# Side-chain requirements at a nanobody interface with HPr

A surface that mixes exposed methionines with polar side chains and backbone groups poses a double problem. A binder has to cover flexible, nonpolar residues while supplying hydrogen bonds to the polar groups that it shields from water. The largely helical site considered here belongs to the bacterial phosphocarrier protein HPr, and the binder is a nanobody (VHH).

Target sequence: MAENIKDIEVEIKNADGLHMRPAMQFVDIASKYDSGITVSNGESTVDAKSIMQVTMLAATCGTRLQIHIEGEDAEDAAEDLRQLVEDKMFDEPAGAPSGDDGRNN

Starting nanobody sequence: QVQLQESGGGLVQAGGSLRLSCAASGSTFTFDVMGWYRQAPGKEREFVAAILSDGTTRYRDSVKGRFTISRDNAKNTVYLQMNSLKPEDTAVYYCAASLIGRSGSYDYWGQGTQVTVSS

Co-folded model of the target and the binder:
Amino acid sequence: MAENIKDIEVEIKNADGLHMRPAMQFVDIASKYDSGITVSNGESTVDAKSIMQVTMLAATCGTRLQIHIEGEDAEDAAEDLRQLVEDKMFDEPAGAPSGDDGRNN
Amino acid sequence: QVQLQESGGGLVQAGGSLRLSCAASGSTFTFDVMGWYRQAPGKEREFVAAILSDGTTRYRDSVKGRFTISRDNAKNTVYLQMNSLKPEDTAVYYCAASLIGRSGSYDYWGQGTQVTVSS
């Protein structure tokens, strides 16, 4: 039985939200780890390793997601996913209007 | 084993309507989520609409009010009613289905059906 459990909360900050491209990035990272990973938007909980389920959350900019990670590599998975969502913002523009200089407040 | 087969695609004038259907075969269980994706040439496949087994629906913003997703759980079939079609809706439309919460998730994709909207 895995002894490591990590629960993190992240906010979707890119303007277009969790569409296919960022969803694929999310799933690709989640799939590198052996841990079980689930994501919740407070209404639905989905498997982070399923591209369909992640995209069907329809998470928009400003949505907070709870990520539950359980397994031996849970800490590394949590940090990778946090960096993708909050630090890199899926390498997409923030929710600011046009003319934004890269979302640095 | 599990197969998703789309139907209902075709050529339609802008402003027109189409109804897509997707039936799942080879399954003894009800999918937790069924939905539609689309991919235009040179673009990424994108989410269009999804419906959960409890009837909860989600839509891509650009299709809200024009498209309606529904499902018949007894037939393991999902439908997409597409109204007020625009040229930018032109794409291959893929049916998708997923089962949540066993020892992993199982995603299934259809082969796609072409929808072409001429101006």

All structures and outcomes come from computational modelling and scoring of the interface, with none measured in the laboratory. Numbering is sequential along each chain and follows no antibody scheme. Each round makes one or two replacements in the baseline, the best nanobody up to that point, and is judged against it.

## CDR3 and the target segment from Ser50 to Gln53

Round 1 combines Ser98Val and Asp107Leu in CDR3. Ser98 rests against target Met52 and hydrogen-bonds to Gln53, while Asp107 hydrogen-bonds to target Ser50 and the backbone of Ile51. The variant scores far below the starting design, and no reliable binding mode emerges. Both new side chains lack hydrogen-bonding groups, a plausible cause, although this round cannot separate their effects.

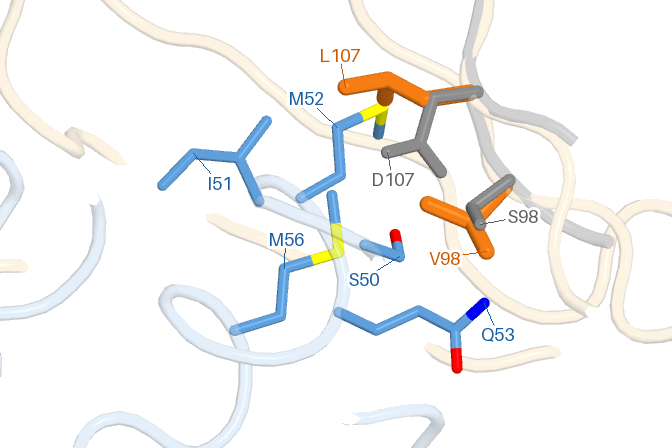
Ser98Val and Asp107Leu are overlaid on the baseline pose near target Ser50 to Gln53 and Met56, with old side chains in gray, new ones in orange and target residues in blue. Throughout, dashed lines are the polar contacts of just the one model drawn; some don't hold up in repeat predictions, and the text doesn't count them.

## CDR1 and CDR2

Round 2 pairs Phe31Leu in CDR1 with Arg58Asn in CDR2. Phe31 has no persistent contact with HPr, whereas Arg58 forms a salt bridge with target Glu43 and lies against target Ala58. Predicted affinity is higher, and both replacements enter the baseline. Leu31 likewise finds no lasting partner, but Asn58 hydrogen-bonds to the backbone of target Met56. Elsewhere, binder Glu44 gains contacts with target His19 and Met20, while binder Val33 and Ser105 lose their packing against target Met56 and Asp47, respectively. A short amide may suit this stretch of backbone better than a long, flexible cation, but neither replacement can be credited alone.

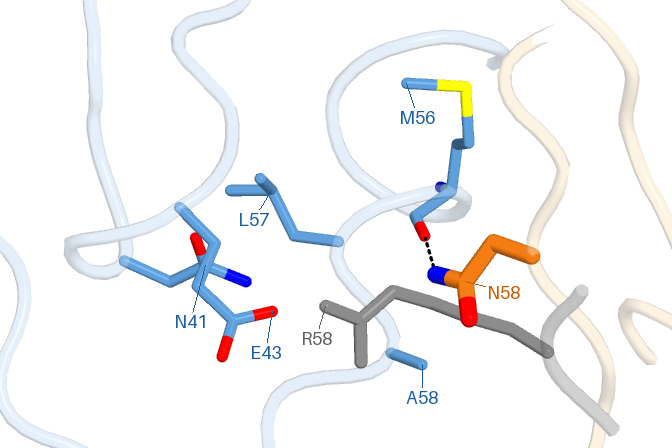
Arg58Asn is shown with target Asn41, Glu43, Met56, Leu57 and Ala58.

## The base of CDR3 around target Met52

Round 3 introduces Ser98Arg, replacing the hydroxyl that bonds to target Gln53. The modelled interaction gets much weaker, and the nanobody cannot be placed with confidence. Arginine is probably too large for the space that serine occupies.

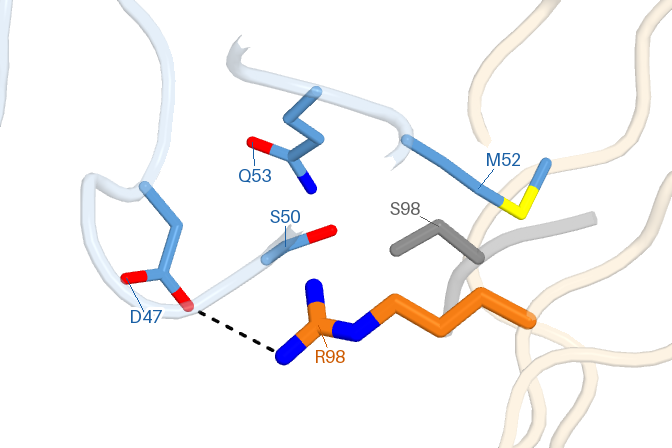
Ser98Arg is shown with target Asp47, Ser50, Met52 and Gln53.

Round 4 makes the replacements Ser98Ala and Asp107Glu. The serine bonds to target Gln53, and the aspartate bonds to target Ser50 and the Ile51 backbone while touching Met52. Predicted affinity is far lower, with no dependable structure of the complex. Glutamate keeps the charge but adds a methylene, and alanine stays small but lacks the hydroxyl, so altered reach, a lost bond or both may be responsible.

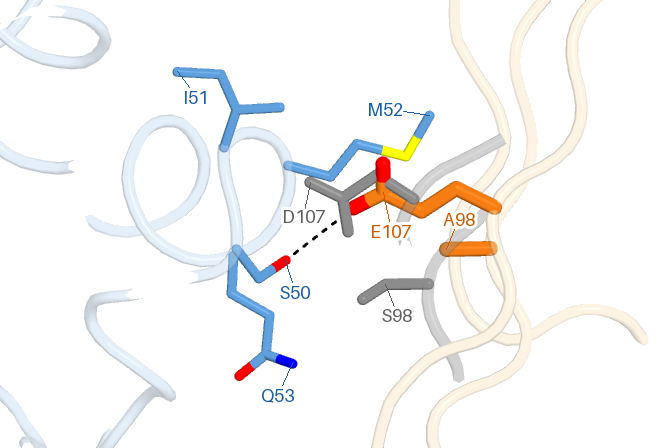
Ser98Ala and Asp107Glu appear beside target Ser50, Ile51, Met52 and Gln53.

Round 5 tests Asp107Leu alone, at the position facing target Ser50, Ile51 and Met52. It scores far below the baseline and yields no well-defined complex. Leucine resembles aspartate in its branching but cannot accept hydrogen bonds through its side chain, which suggests that the carboxylate matters.

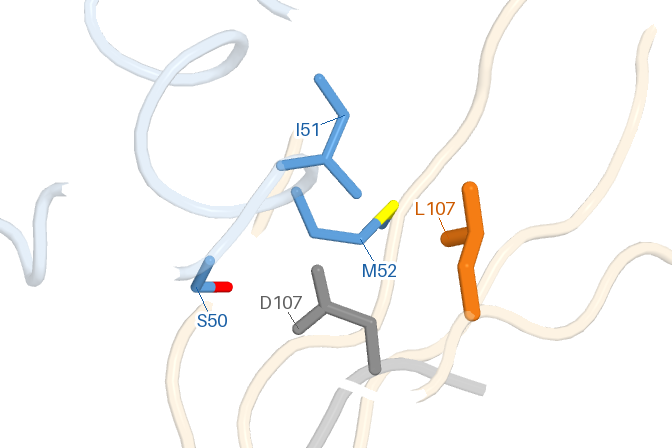
Asp107Leu is drawn with target Ser50, Ile51 and Met52.

In round 6, Ala96Leu enlarges a side chain that lies against target Met52. The modelled interaction weakens sharply, and the binding geometry becomes uncertain. The alanine methyl probably leaves room for the methionine that leucine would take away.

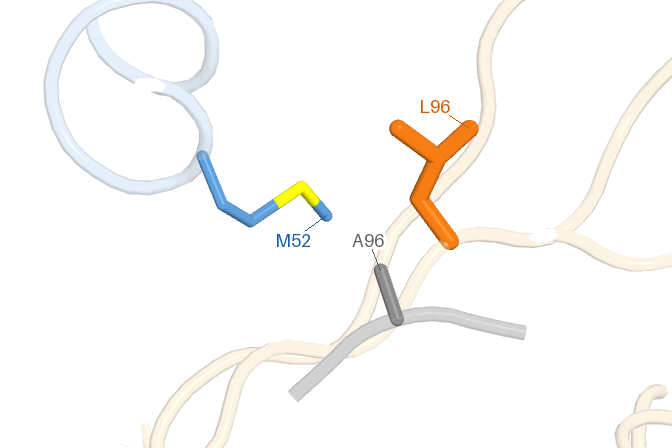
Ala96Leu is shown next to target Met52.

## The CDR2 and CDR3 loops

Round 7 makes the CDR2 replacement Ser53Ile, at a position with no sustained target contact. The variant scores above the baseline and takes its place. Ile53 also stays out of regular contact with HPr, although framework Phe47 now packs against target Thr55. An indirect effect on the loop is possible, but the contacts offer no direct explanation.

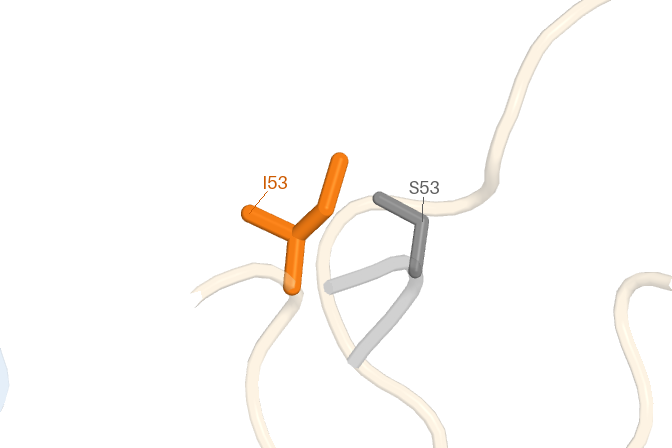
Ser53Ile is shown with no target residue near enough to draw.

Round 8 introduces Ser98Gln. In the current baseline model, the serine only grazes target Ser50, Met52 and Gln53. Predicted affinity is much lower, and no trustworthy arrangement of the two proteins is found. Glutamine can form hydrogen bonds, so polarity alone appears insufficient here, and its length is the likely difficulty.

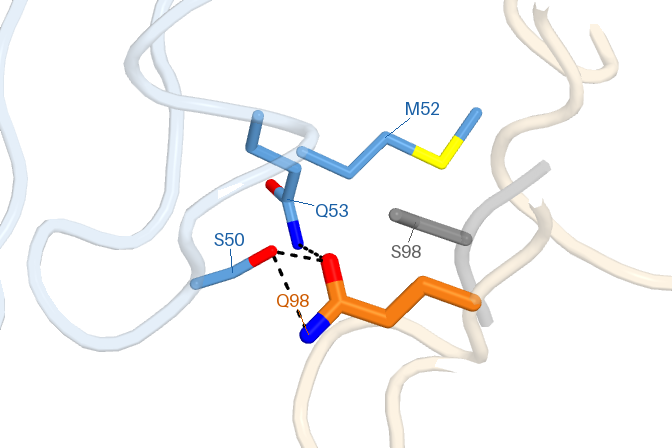
Ser98Gln appears with target Ser50, Met52 and Gln53.

In round 9, Ser103Glu adds a negative charge at a CDR3 position that has no stable partner on HPr. The modelled interaction gets stronger, and the replacement is carried forward. Glu103 makes no persistent contact either, leaving the gain unexplained, though longer-range electrostatics or loop conformation could contribute.

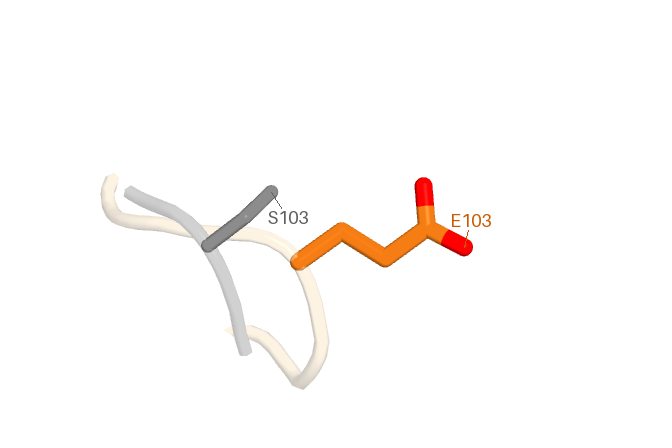
Ser103Glu is shown without target residues, as none lies close enough.

Round 10 tests Ile100Ser in CDR3, where the isoleucine brushes target Gln53. Predicted affinity is lower, so isoleucine stays. The decline comes even though Ser100 forms a hydrogen bond to that glutamine. A new bond need not be a net gain, since both partners give up bonds to water, and this one may not repay the loss of a larger, nonpolar side chain.

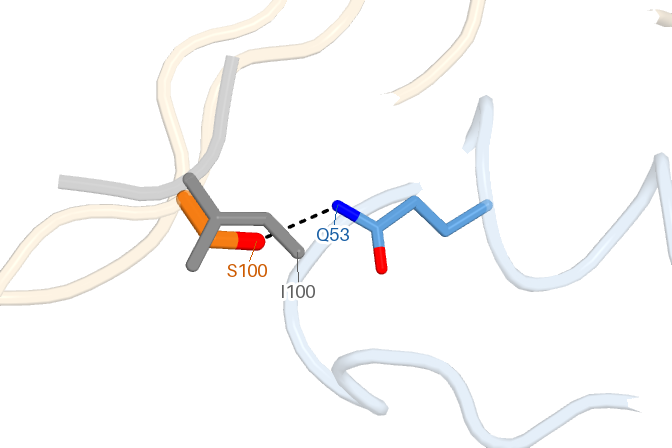
Ile100Ser is drawn beside target Gln53.

## CDR1 and CDR3 around target Met52 and Met56

Round 11 combines Gly35Asn in CDR1 with Ser98Thr. Gly35 lies at the edge of contact with target Met52, and Ser98 bonds to target Gln53. The pair scores far below the baseline. Asn35 only skims target Met52 and Met56, while Thr98 makes glancing contacts and lacks the Gln53 bond. Binder Trp109 gains packing against target Met52, but binder Val33, Tyr37 and Ser105 lose theirs against target Met52, Thr55 and Asp47, respectively. Added bulk at either position may shift how the helix sits.

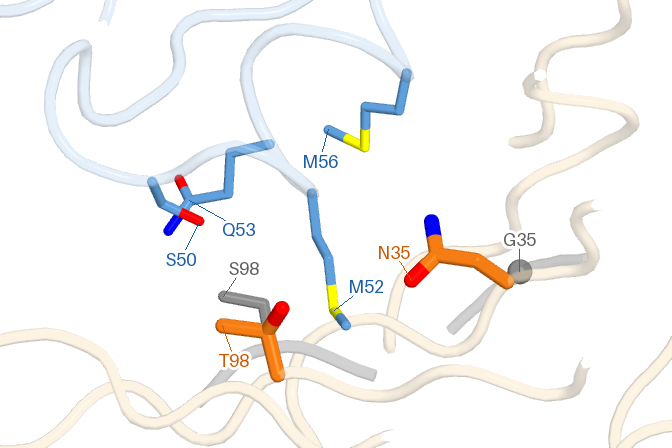
Gly35Asn and Ser98Thr are shown with target Ser50, Met52, Gln53 and Met56.

Round 12 repeats Ala96Leu on the present baseline, in which the alanine still touches target Met52. Predicted affinity is again far lower, and the complex is poorly defined. The intervening replacements at binder positions 53 and 103 apparently do not relieve the presumed crowding.

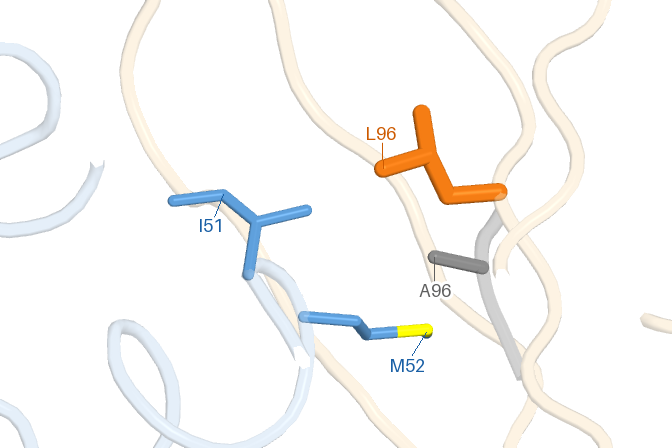
Ala96Leu appears with target Ile51 and Met52.

Round 13 makes the replacement Asp107Met. Here the aspartate hydrogen-bonds to target Ser50 and to the backbone of both Ile51 and Met52. The modelled interaction gets far weaker, leaving no reliable contacts to inspect. A carboxylate is well suited to the free backbone NH groups at the start of a helix, and methionine, like leucine, probably cannot fill that role.

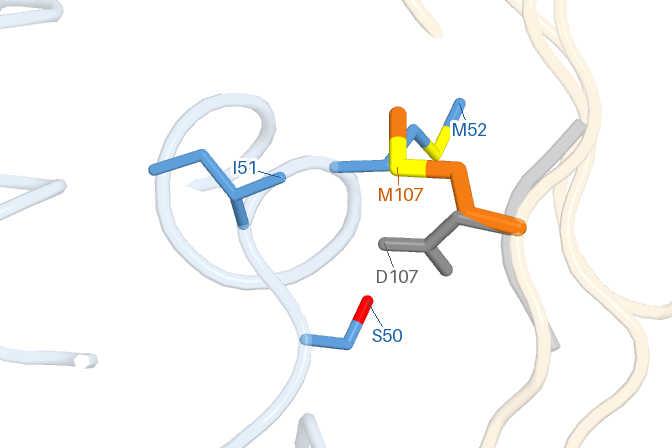
Asp107Met is overlaid on the baseline pose with target Ser50, Ile51 and Met52.

In round 14, Val33Ile adds one carbon to a CDR1 side chain that rests against target Met52 and Met56. This variant scores above the baseline and succeeds it. Ile33 keeps both methionine contacts and also reaches target Gln53, although binder Ser105 loses its packing against target Asp47. The longer branch probably fills space along the helix while preserving the nonpolar character that suits methionine.

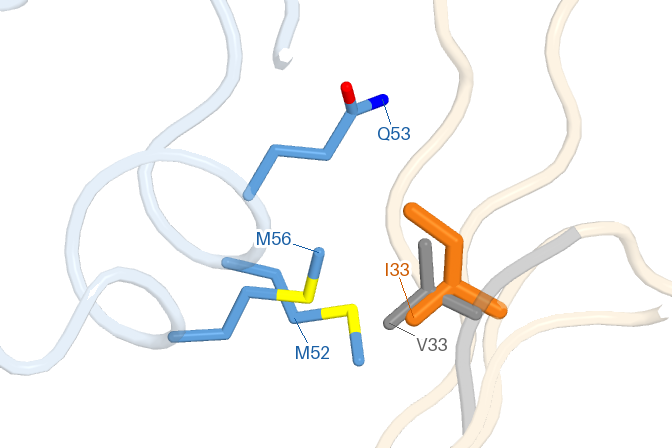
Val33Ile is shown with target Met52, Gln53 and Met56.

## CDR3 and CDR2 along target Asp47 to Leu57

Round 15 pairs Gly104His with Ser105Thr in CDR3. Gly104 lightly touches target Asp47, and Ser105 hydrogen-bonds to target Asp47 and Gln53. Predicted affinity is much lower. His104 has no lasting contact, and Thr105 keeps only the bond to Asp47. Binder Ser98 also loses its bond to target Gln53, and binder Asp107 its bonds to the target backbone. These wider losses suggest a distorted loop, which could stem from removing the flexible glycine, adding a branch at position 105, or both.

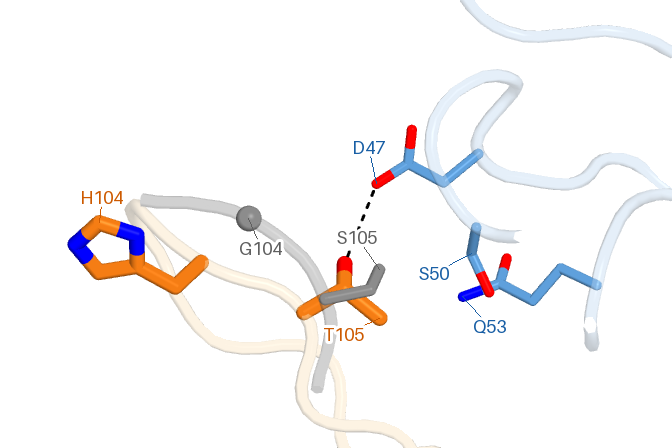
Gly104His and Ser105Thr appear with target Asp47, Ser50 and Gln53.

Round 16 combines Ile100His and Asp107Leu. The isoleucine is in marginal contact with target Gln53, and the aspartate bonds to target Ser50 and the adjoining backbone. The variant scores far below the baseline and has no convincing bound orientation. Asp107Leu alone is very costly in round 5 and could account for this result, so the effect of histidine remains unknown.

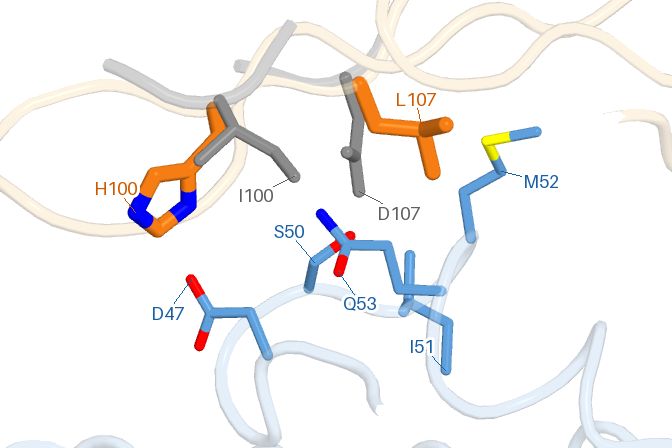
Ile100His and Asp107Leu are overlaid on the baseline pose with target Asp47 and Ser50 to Gln53.

Round 17 introduces Ala96Val and Asp107Thr, changing the methyl against target Met52 and the carboxylate bonded to target Ser50, Ile51 and Met52. The modelled interaction becomes much weaker, and the interface cannot be resolved with confidence. Valine may crowd the methionine, and a neutral hydroxyl may substitute poorly for a carboxylate, but the two effects are not separated.

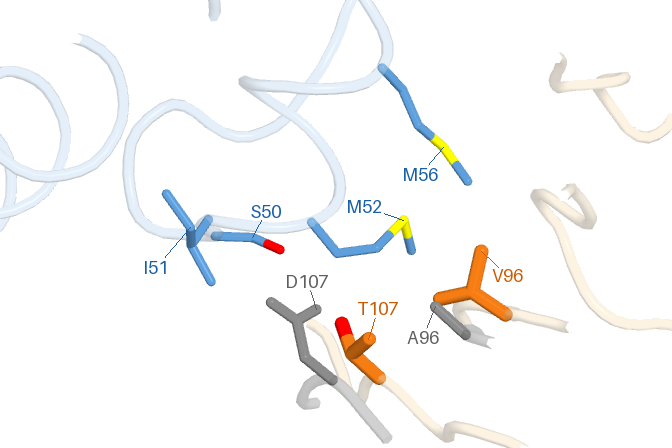
Ala96Val and Asp107Thr are drawn with target Ser50, Ile51, Met52 and Met56.

Round 18 joins Asn58Ile to Asp107Met. Asn58 bonds to the backbone of target Met56 and Leu57, while Asp107 holds target Ser50 and the backbone of Ile51 and Met52. Predicted affinity is far lower, and the placement of the nanobody is uncertain. Polar partners are removed at both ends of the short helix, but Asp107Met alone already gives a large loss, so little can be concluded about Ile58.

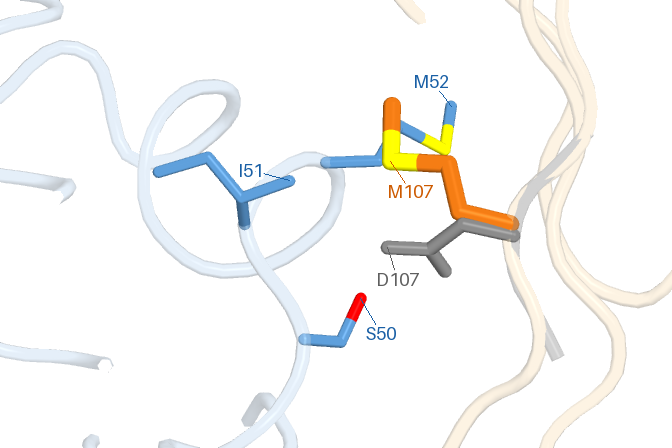
Asp107Met is shown on the baseline pose beside target Ser50, Ile51 and Met52.

Round 19 tests Ser98Val alone, replacing the serine bonded to target Gln53. It scores far below the baseline. Val98 packs against target Met52 and Gln53 without the hydrogen bond. Target Met52 gains contact with binder Trp109 but loses it with Ile33, and binder Asp107 loses its bonds to the target backbone. As in the threonine-containing variant of round 11, a branched side chain here may displace the helix from neighbouring contacts.

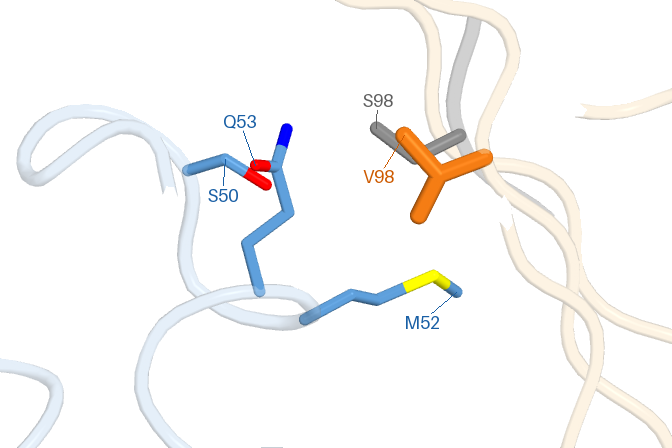
Ser98Val is shown with target Ser50, Met52 and Gln53.

## The assembled interface

The highest-ranked design is the variant from round 14, which carries Phe31Leu, Val33Ile, Ser53Ile, Arg58Asn and Ser103Glu. It scores far above the starting design, and its interface is predicted with confidence.

Final nanobody sequence: QVQLQESGGGLVQAGGSLRLSCAASGSTFTLDIMGWYRQAPGKEREFVAAILIDGTTNYRDSVKGRFTISRDNAKNTVYLQMNSLKPEDTAVYYCAASLIGREGSYDYWGQGTQVTVSS

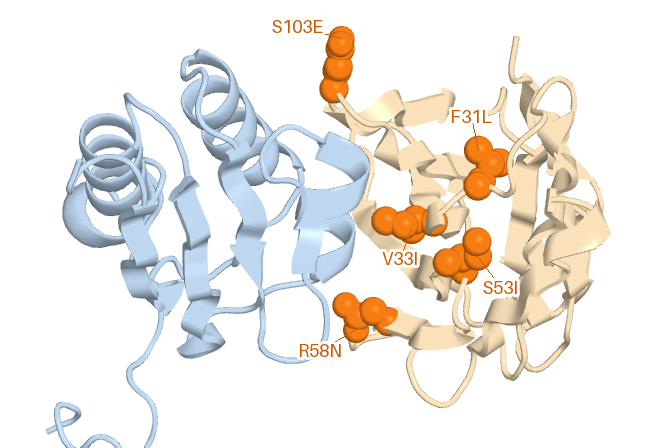
The whole final complex is shown with HPr in pale blue, the nanobody in pale orange and the side chains that differ from the start as orange spheres.

The predictions favor a nonpolar surround for the target's methionines. Binder Ile33, Tyr37 and Ala96 meet target Met52, while binder Ile33, Phe47, Ala50 and Leu52 cover target Met56. Isoleucine is preferred to valine at position 33, whereas alanine is strongly preferred to leucine at position 96. Framework Tyr37, Glu44 and Arg45 pack around target Met20, with hydrogen bonds from Tyr37 to target Thr55 and the Met52 backbone, and from Glu44 to target His19 and the adjoining backbone. These framework residues are never varied, so their value is inferred from contacts alone.

Around this core, the models favor short polar side chains on the binder: Asp107 for target Ser50 and the backbone of Ile51 and Met52, Ser98 for target Gln53, and Ser105 for target Asp47 and Gln53. Binder Asn58 serves the backbone of target Met56 and Leu57. Single replacements support the preferences at 98 and 107, whereas those at 58 and 105 rest on paired changes. Binder Ile53, Ile100 and Glu103 are also favored, for reasons the contacts leave open. The predictions argue most clearly against making position 107 nonpolar, placing a longer or branched side chain at 98, and adding bulk at 96.